Q: The target is the Adaptor protein ClpS core domain-containing protein from Bacteroidales bacterium.

Target sequence: MTKRAPRPEDSSRHEDNERSLMLINDDINSFDHVIKSLVEVCGHDNIQAEQCAVLTHIKGGCVIKIADHATLEKMSAELRELSLDTVLI

Starting minibinder: DELEKELKEKAKAVFSKLKSKEDISKGLKKAVKDFLSENGLESEFDKEALEELIEKAGERGAQLYIDQKEQEPDFSVEEGAQAVVYLFIILAR

The two are predicted to dock like this:
């Protein structure tokens, strides 16, 4: 049985802080509204936003952003003000 | 509804038969063009808008299908064809 002291440098882990924001389908908002909202809030280009909007509709949800928790909470709040549902995963 | 099913079936044929992004893009452009012609919809657009719709529906439909197949190998021809229908609706507005 071997025991090892923790390394001093083990305290800096950035990838553990990233979450995923998933857009959830609804039957209320138009494709145009979803696309514009993703461009404005999440910084998608039009092609990316189109893909996400279409895939959300077909599959029920689509990951639209991966970032730190605080960034995603801000995006989620902004999307909620635009009547769009999201979940952090 | 009947029009959407017709376009969906043409797109399914493309994805079932063709494999490369370039071939799929060309096939979808032909499918969209044929769909519009067969249903008398070409007059709904001026020439430039018609060509842009055909070009973008084909290119973006192919891109979506290929990208999604790379991420999800079991992404289906049915889902791809449905996506083309929605892309067409978005682009035709």
């Amino acid at each position: 049985m071997t025991k090892r002291a923790p390394r001093p440098e083990d305290s800096s882990r950035h990838e553990d802080n990233e979450r995923s924001l998933m857009l959830i389908n609804d039957d209320i908002n138009s494709f145009d509204h979803v696309i514009k909202s993703l461009v404005e809030v999440c910084g998608h280009d039009n092609i990316q936003a189109e893909q996400c909007a279409v895939l959300t509709h077909i599959k029920g949800g689509c990951v639209i952003k991966i970032a730190d928790h605080a960034t995603l909470e801000k995006m989620s709040a902004e999307l909620r003000e635009l009547s769009l549902d999201t979940v952090l995963i | 509804d009947e029009l959407e099913k017709e376009l969906k079936e043409k797109a399914k044929a493309v994805f079932s038969k063709l494999k490369s992004k370039e071939d799929i893009s060309k096939g979808l452009k032909k499918a969209v063009k044929d769909f519009l012609s067969e249903n008398g919809l070409e007059s709904e657009f001026d020439k430039e808008a018609l060509e842009e719709l055909i070009e973008k529906a084909g290119e973006r439909g192919a891109q979506l299908y290929i990208d999604q197949k790379e991420q999800e190998p079991d992404f289906s021809v049915e889902e791809g064809a449905q996506a083309v229908v929605y892309l067409f609706i978005i682009l035709a507005r």

A: All structures and binding effects here are computed predictions, with nothing measured experimentally.

Q: I'm thinking about L64->Q in the binder's helix 3, where leucine rests against target Q51 and V54. Is it worth it?

A: Probably not; binding is predicted to fall sharply. Glutamine touches target L55 instead. Binder I90 gains target E50, but binder R60, F75 and L87 lose their packing against E50, L55 and V54, respectively. A polar amide probably suits this greasy patch poorly.

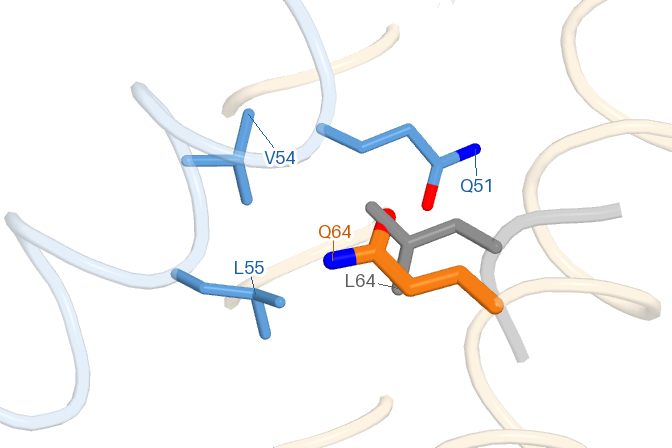
L64->Q near target Q51, V54 and L55, with the old side chain gray, the new one orange and target residues blue. These views use one predicted model apiece and draw its polar contacts as dashes; some don't hold up in repeat predictions, and the text doesn't count them.

Q: Binder L87, in helix 4, touches target V54. True or false: L87->Y changes binding very little.

A: False; predicted binding improves, and this candidate becomes the parent sequence, the basis for further replacements. Tyrosine keeps the V54 contact, while binder F75 gains target K59, I89 gains target F31, and R60 loses its packing against target E50. The larger ring may settle the surrounding interface more favorably.

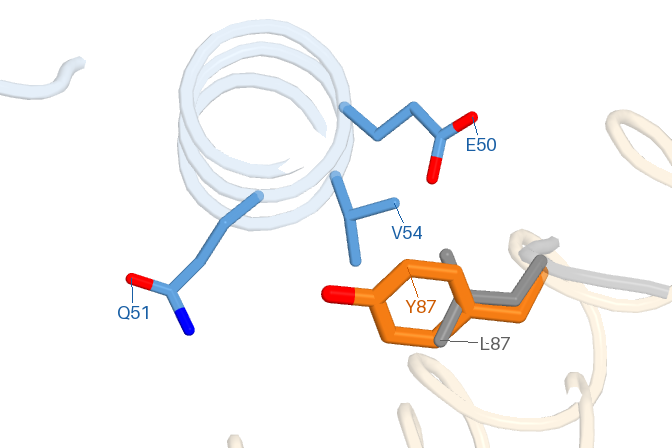
L87->Y with target E50, Q51 and V54.

Q: Binder Q68, in helix 3, lies against target L55. Is the Q68->Y candidate stronger or weaker than the parent sequence?

A: Neither; it is predicted to be about on par, so Q68 stays. Tyrosine also meets L55, while binder F75 and I89 lose their contacts with target K59 and F31.

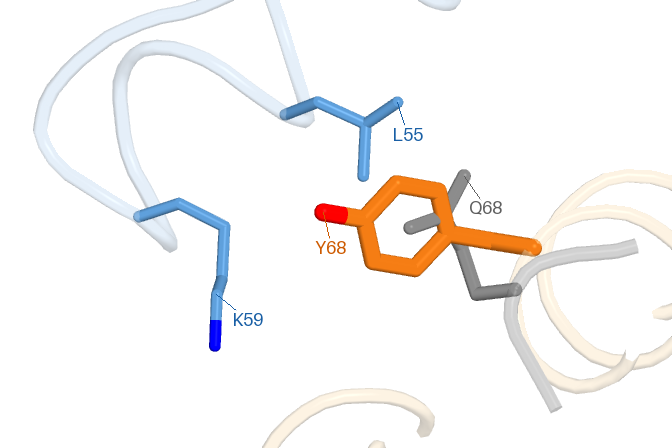
Q68->Y with target L55 and K59.

Q: Binder G27, in helix 2, makes no consistent target contact. Would G27->A be worth keeping for binding?

A: Not especially; computed binding barely changes. Alanine does not engage the target either, which probably explains why its added methyl group matters so little.

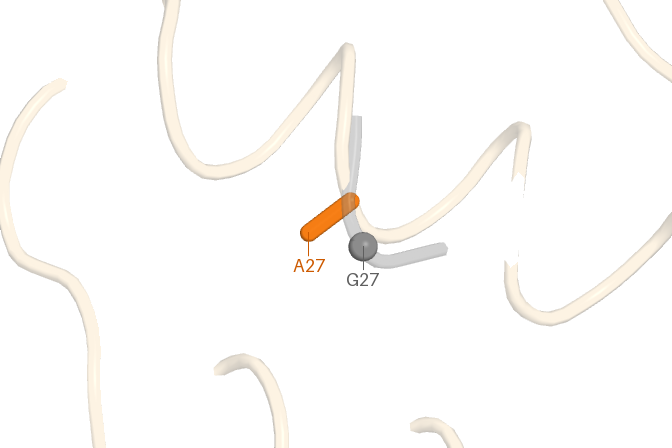
G27->A, with no target residue close enough to draw.

Q: Binder R93, in the terminal loop, forms a salt bridge with target D32. Can R93->L be regarded as beneficial?

A: No, it is predicted to be inconsequential. Leucine gives up the salt bridge and finds no lasting contact, suggesting that this charge pair contributes little.

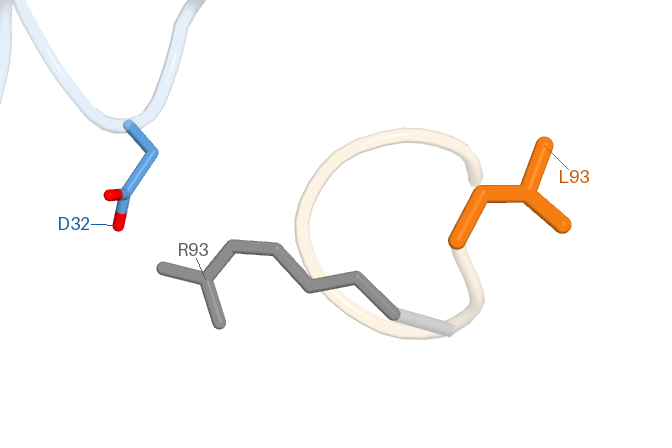
R93->L with target D32.

Q: What about R93->Q, putting a neutral amide in place of that same partner of target D32? Is it worth it?

A: Not for binding; no change is expected, and R93 stays. Glutamine also fails to hold on to the target. At a chain end, water may compensate for the lost salt bridge.

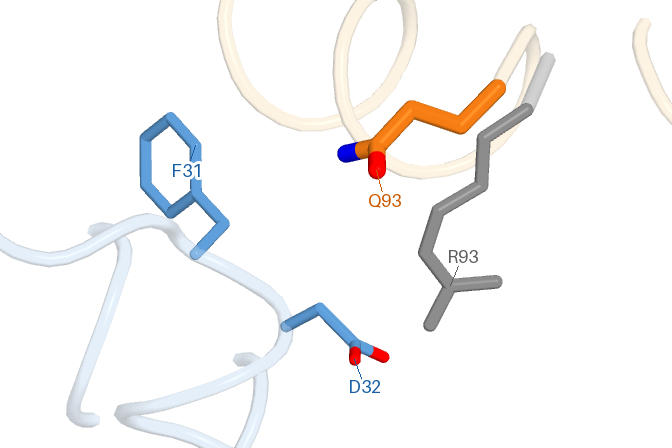
R93->Q with target F31 and D32.

Q: Binder A83, in helix 4, only grazes target V54 and I58. True or false: A83->W changes binding very little.

A: False; predicted binding deteriorates badly. No reliable bound arrangement emerges, so the new contacts are unknown. Alanine may occupy a gap too narrow for tryptophan.

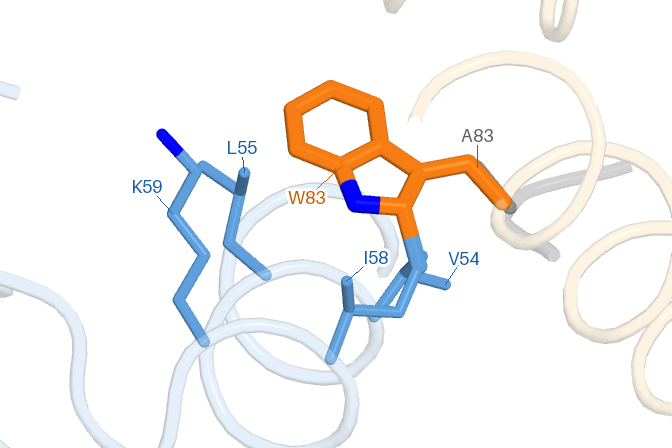
A83->W with target V54, L55, I58 and K59.

Q: Binder D34, in helix 2, has no regular partner on the target. Is the D34->E candidate stronger or weaker?

A: Neither; its modelled binding is about level with the parent sequence. Glutamate carries the same charge on a longer side chain and still finds no partner.

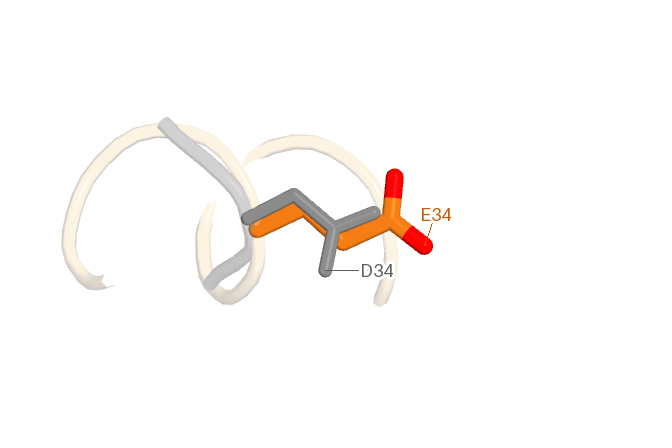
D34->E, with no target residue near enough to show.

Q: Binder Y86, in helix 4, sits against target F31, V54, H57 and I58. If Y86->D were adopted, would it be worth keeping?

A: Yes, predicted binding improves, and D86 joins Y87 in the parent sequence. Aspartate loses I58 but still touches F31, V54 and H57, and it adds a hydrogen bond to H57. That polar pairing plausibly outweighs the loss of the ring.

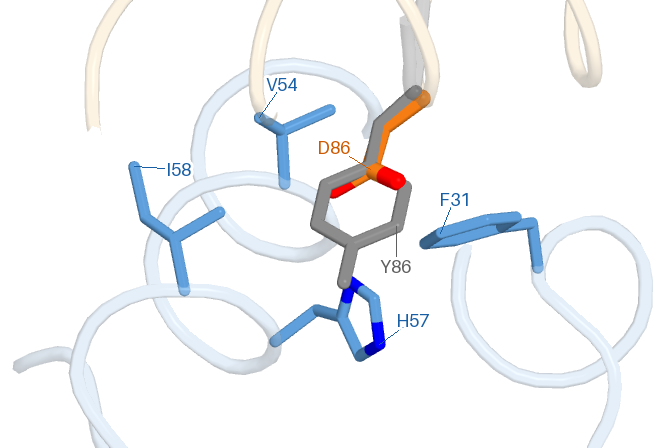
Y86->D with target F31, V54, H57 and I58.

Q: Binder L64 now contacts target V54 and L55. Can L64->W be regarded as beneficial for engaging the target?

A: No, it is predicted to be highly detrimental. Tryptophan keeps those contacts and reaches target I58, but binder Q68 loses target L55. The bulky ring may crowd its neighbor aside.

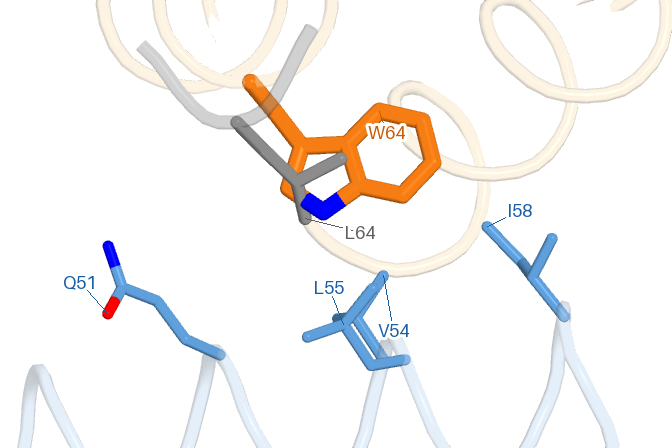
L64->W with target Q51, V54, L55 and I58.

Q: I'm thinking about L64->F for that same leucine beside target V54 and L55. Is it worth it?

A: Not for binding; little change is expected, so L64 stays. Phenylalanine touches target Q51, V54, L55 and I58, and binder Q68 keeps its contact. This smaller, nonpolar ring seems to fit, though its wider reach brings no gain.

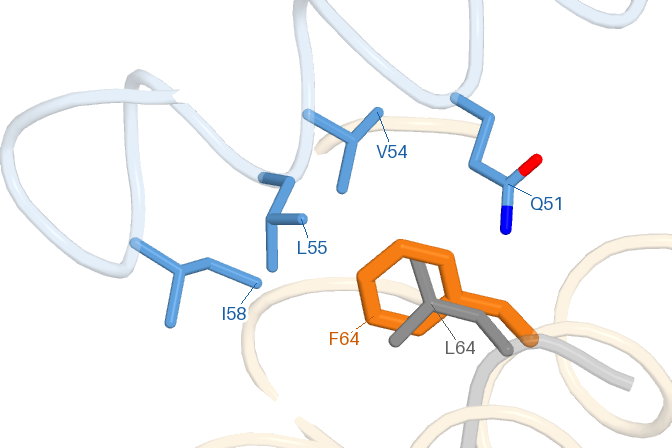
L64->F with target Q51, V54, L55 and I58.

Q: True or false: A83->R, at the binder alanine that lightly brushes target V54 and I58, changes binding very little.

A: False; computed binding drops steeply, and the candidate cannot be placed on the target with confidence. A long, charged side chain is probably hard to accommodate so near these hydrophobic residues.

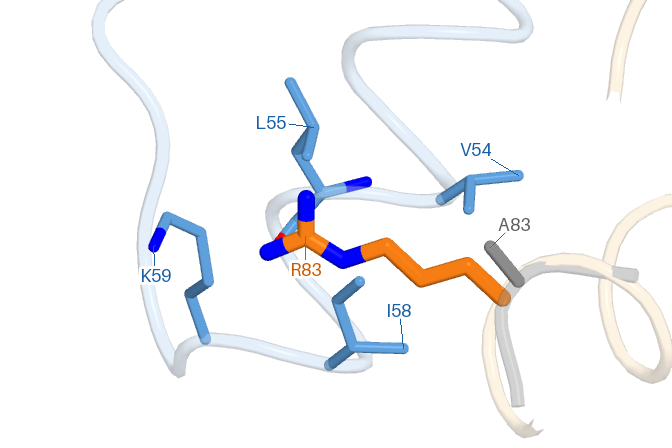
A83->R laid onto the earlier design's pose, with target V54, L55, I58 and K59.

Q: Binder R60, in helix 3, touches target I47 and forms a salt bridge with target E50. Is the R60->Y candidate stronger or weaker?

A: Neither; the prediction puts it about level with the parent sequence, which keeps R60. Tyrosine retains I47 without the salt bridge, so that charge pair appears dispensable.

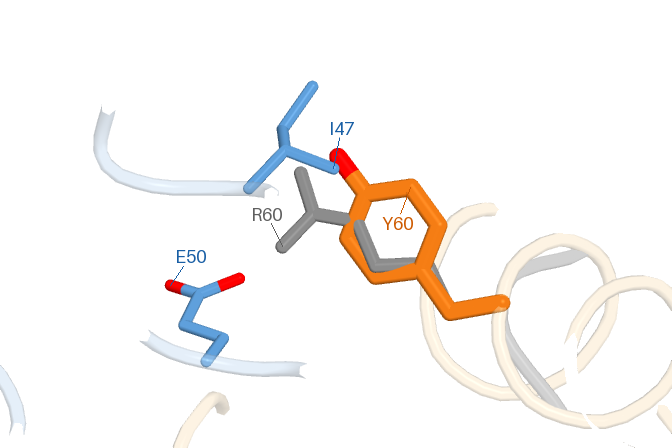
R60->Y with target I47 and E50.

Q: Binder E72, in a loop, makes a salt bridge with target K59. Would E72->D be worth keeping?

A: Not especially; predicted binding hardly moves. Aspartate preserves the salt bridge, perhaps because the loop and the flexible lysine can adjust to a shorter acid.

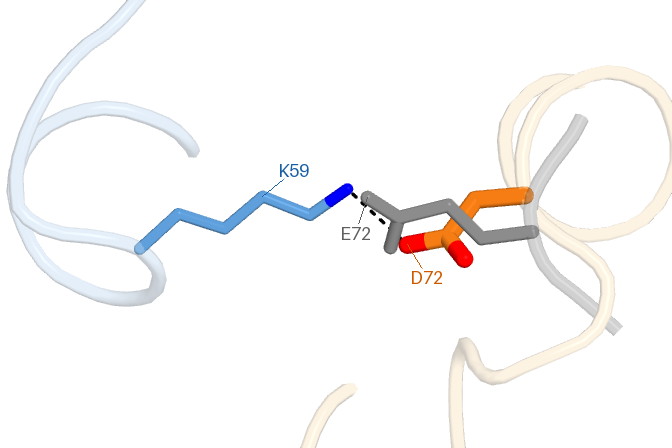
E72->D with target K59.

Q: Binder Y87 leans on target V54. Can Y87->S be regarded as beneficial?

A: No, it is modelled as severely detrimental. Serine touches target E50 and Q51 instead, and the binder shifts. Its K56 meets target I47, its R60 trades the salt bridge with target E50 for one with D45, and its G61 backbone hydrogen-bonds to target Q51. Meanwhile binder L64 loses target V54, and D86 loses target F31. The new contacts apparently cannot replace the lost packing.

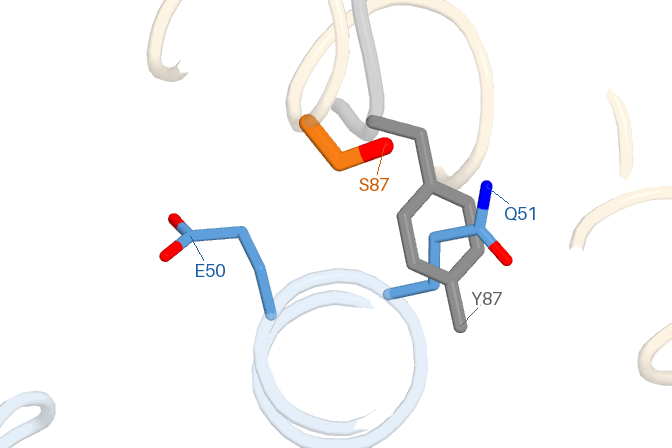
Y87->S with target E50 and Q51, the old binder laid onto the new pose.

Q: What about S43->D, at a binder loop residue with no persistent target contact? Is it worth it?

A: Not for binding; no change is expected. Aspartate also stays out of contact, so its charge is probably too remote to matter.

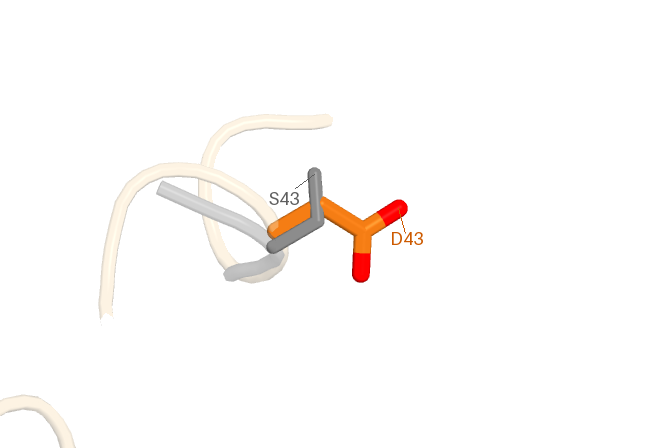
S43->D, with no target residue within drawing range.

Q: True or false: A83->Y, where the binder's alanine just skims target V54 and I58, changes binding very little.

A: False; a large loss of binding is predicted, with no dependable bound structure. Since tryptophan, arginine and tyrosine all fare badly despite their different chemistry, size is the likely problem.

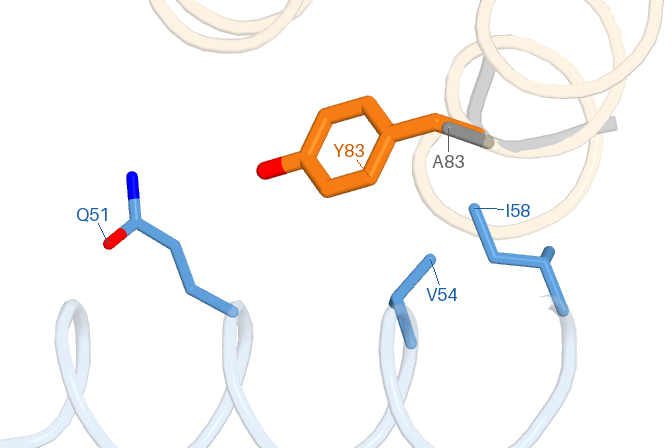
A83->Y with target Q51, V54 and I58.

Q: Binder F75, in a loop, makes only glancing contact with target K59. Is the F75->I candidate stronger or weaker?

A: Much weaker in the prediction, and its position on the target is uncertain. So faint a contact does not explain the loss. The ring might support the binder's own loop, but that is conjecture.

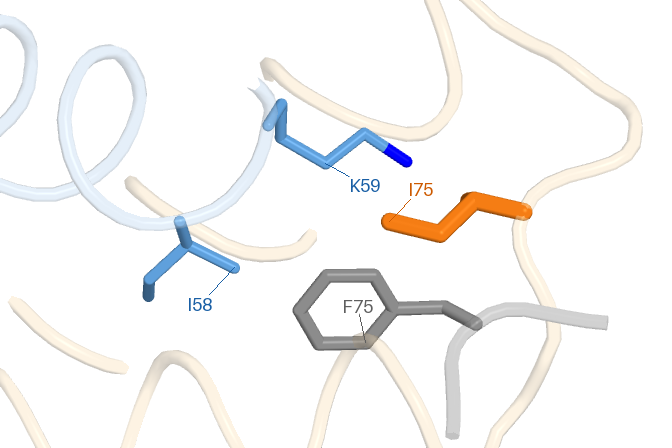
F75->I with target I58 and K59.

Q: If L64->Y were adopted at the binder leucine adjoining target V54 and L55, would it be worth keeping?

A: No, predicted binding declines greatly. Tyrosine touches target V54, L55 and I58, while binder Q68 loses L55, as it does with tryptophan. Since phenylalanine is tolerated, the added hydroxyl may bring too much length or polarity.

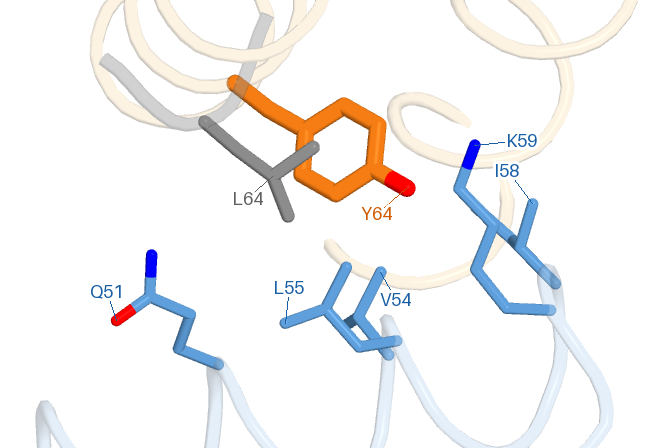
L64->Y with target Q51, V54, L55, I58 and K59.

Q: Which design comes out best overall?

A: The one carrying L87->Y and Y86->D. It is predicted to bind far better than the starting minibinder, with a confidently modelled interface.

Final sequence: DELEKELKEKAKAVFSKLKSKEDISKGLKKAVKDFLSENGLESEFDKEALEELIEKAGERGAQLYIDQKEQEPDFSVEEGAQAVVDYFIILAR

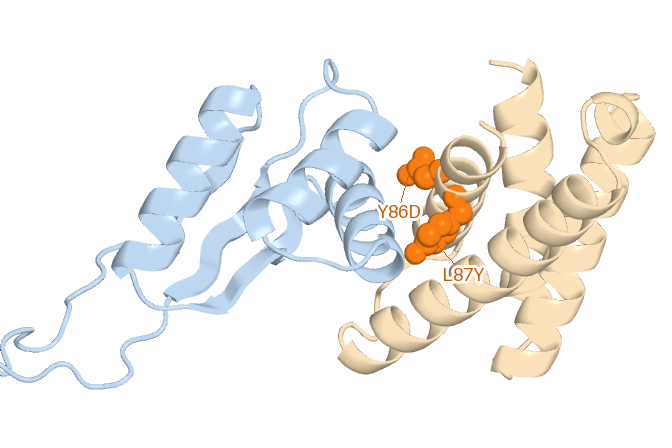
The whole final complex, with the target pale blue, the binder pale orange and the side chains from Y86->D and L87->Y as orange spheres.

Q: What does this target want from a binder?

A: The predictions favor a close fit of binder helices 3 and 4 against the target's largely hydrophobic helical surface. On helix 4, they favor tyrosine at 87 against target V54, and aspartate at 86, which hydrogen-bonds to target H57. Nearby, binder I89 and I90 cover target F31, with I90 also reaching I35 and E50, while binder E79 and Q82 meet target I58; alternatives at those positions are untested. On helix 3, position 64 suits a moderately sized nonpolar side chain, leucine or phenylalanine, against target V54 and L55.

The salt bridges look more forgiving. Those from binder R60 and R93 can each be lost at little predicted cost, and either acid at 72 pairs with target K59. The replacements away from the interface offer no expected gain.

The predictions also favor keeping the binder's small A83 and aromatic F75. They argue against bulky side chains at 83, isoleucine at 75, glutamine, tyrosine or tryptophan at 64, and shrinking 87 to serine.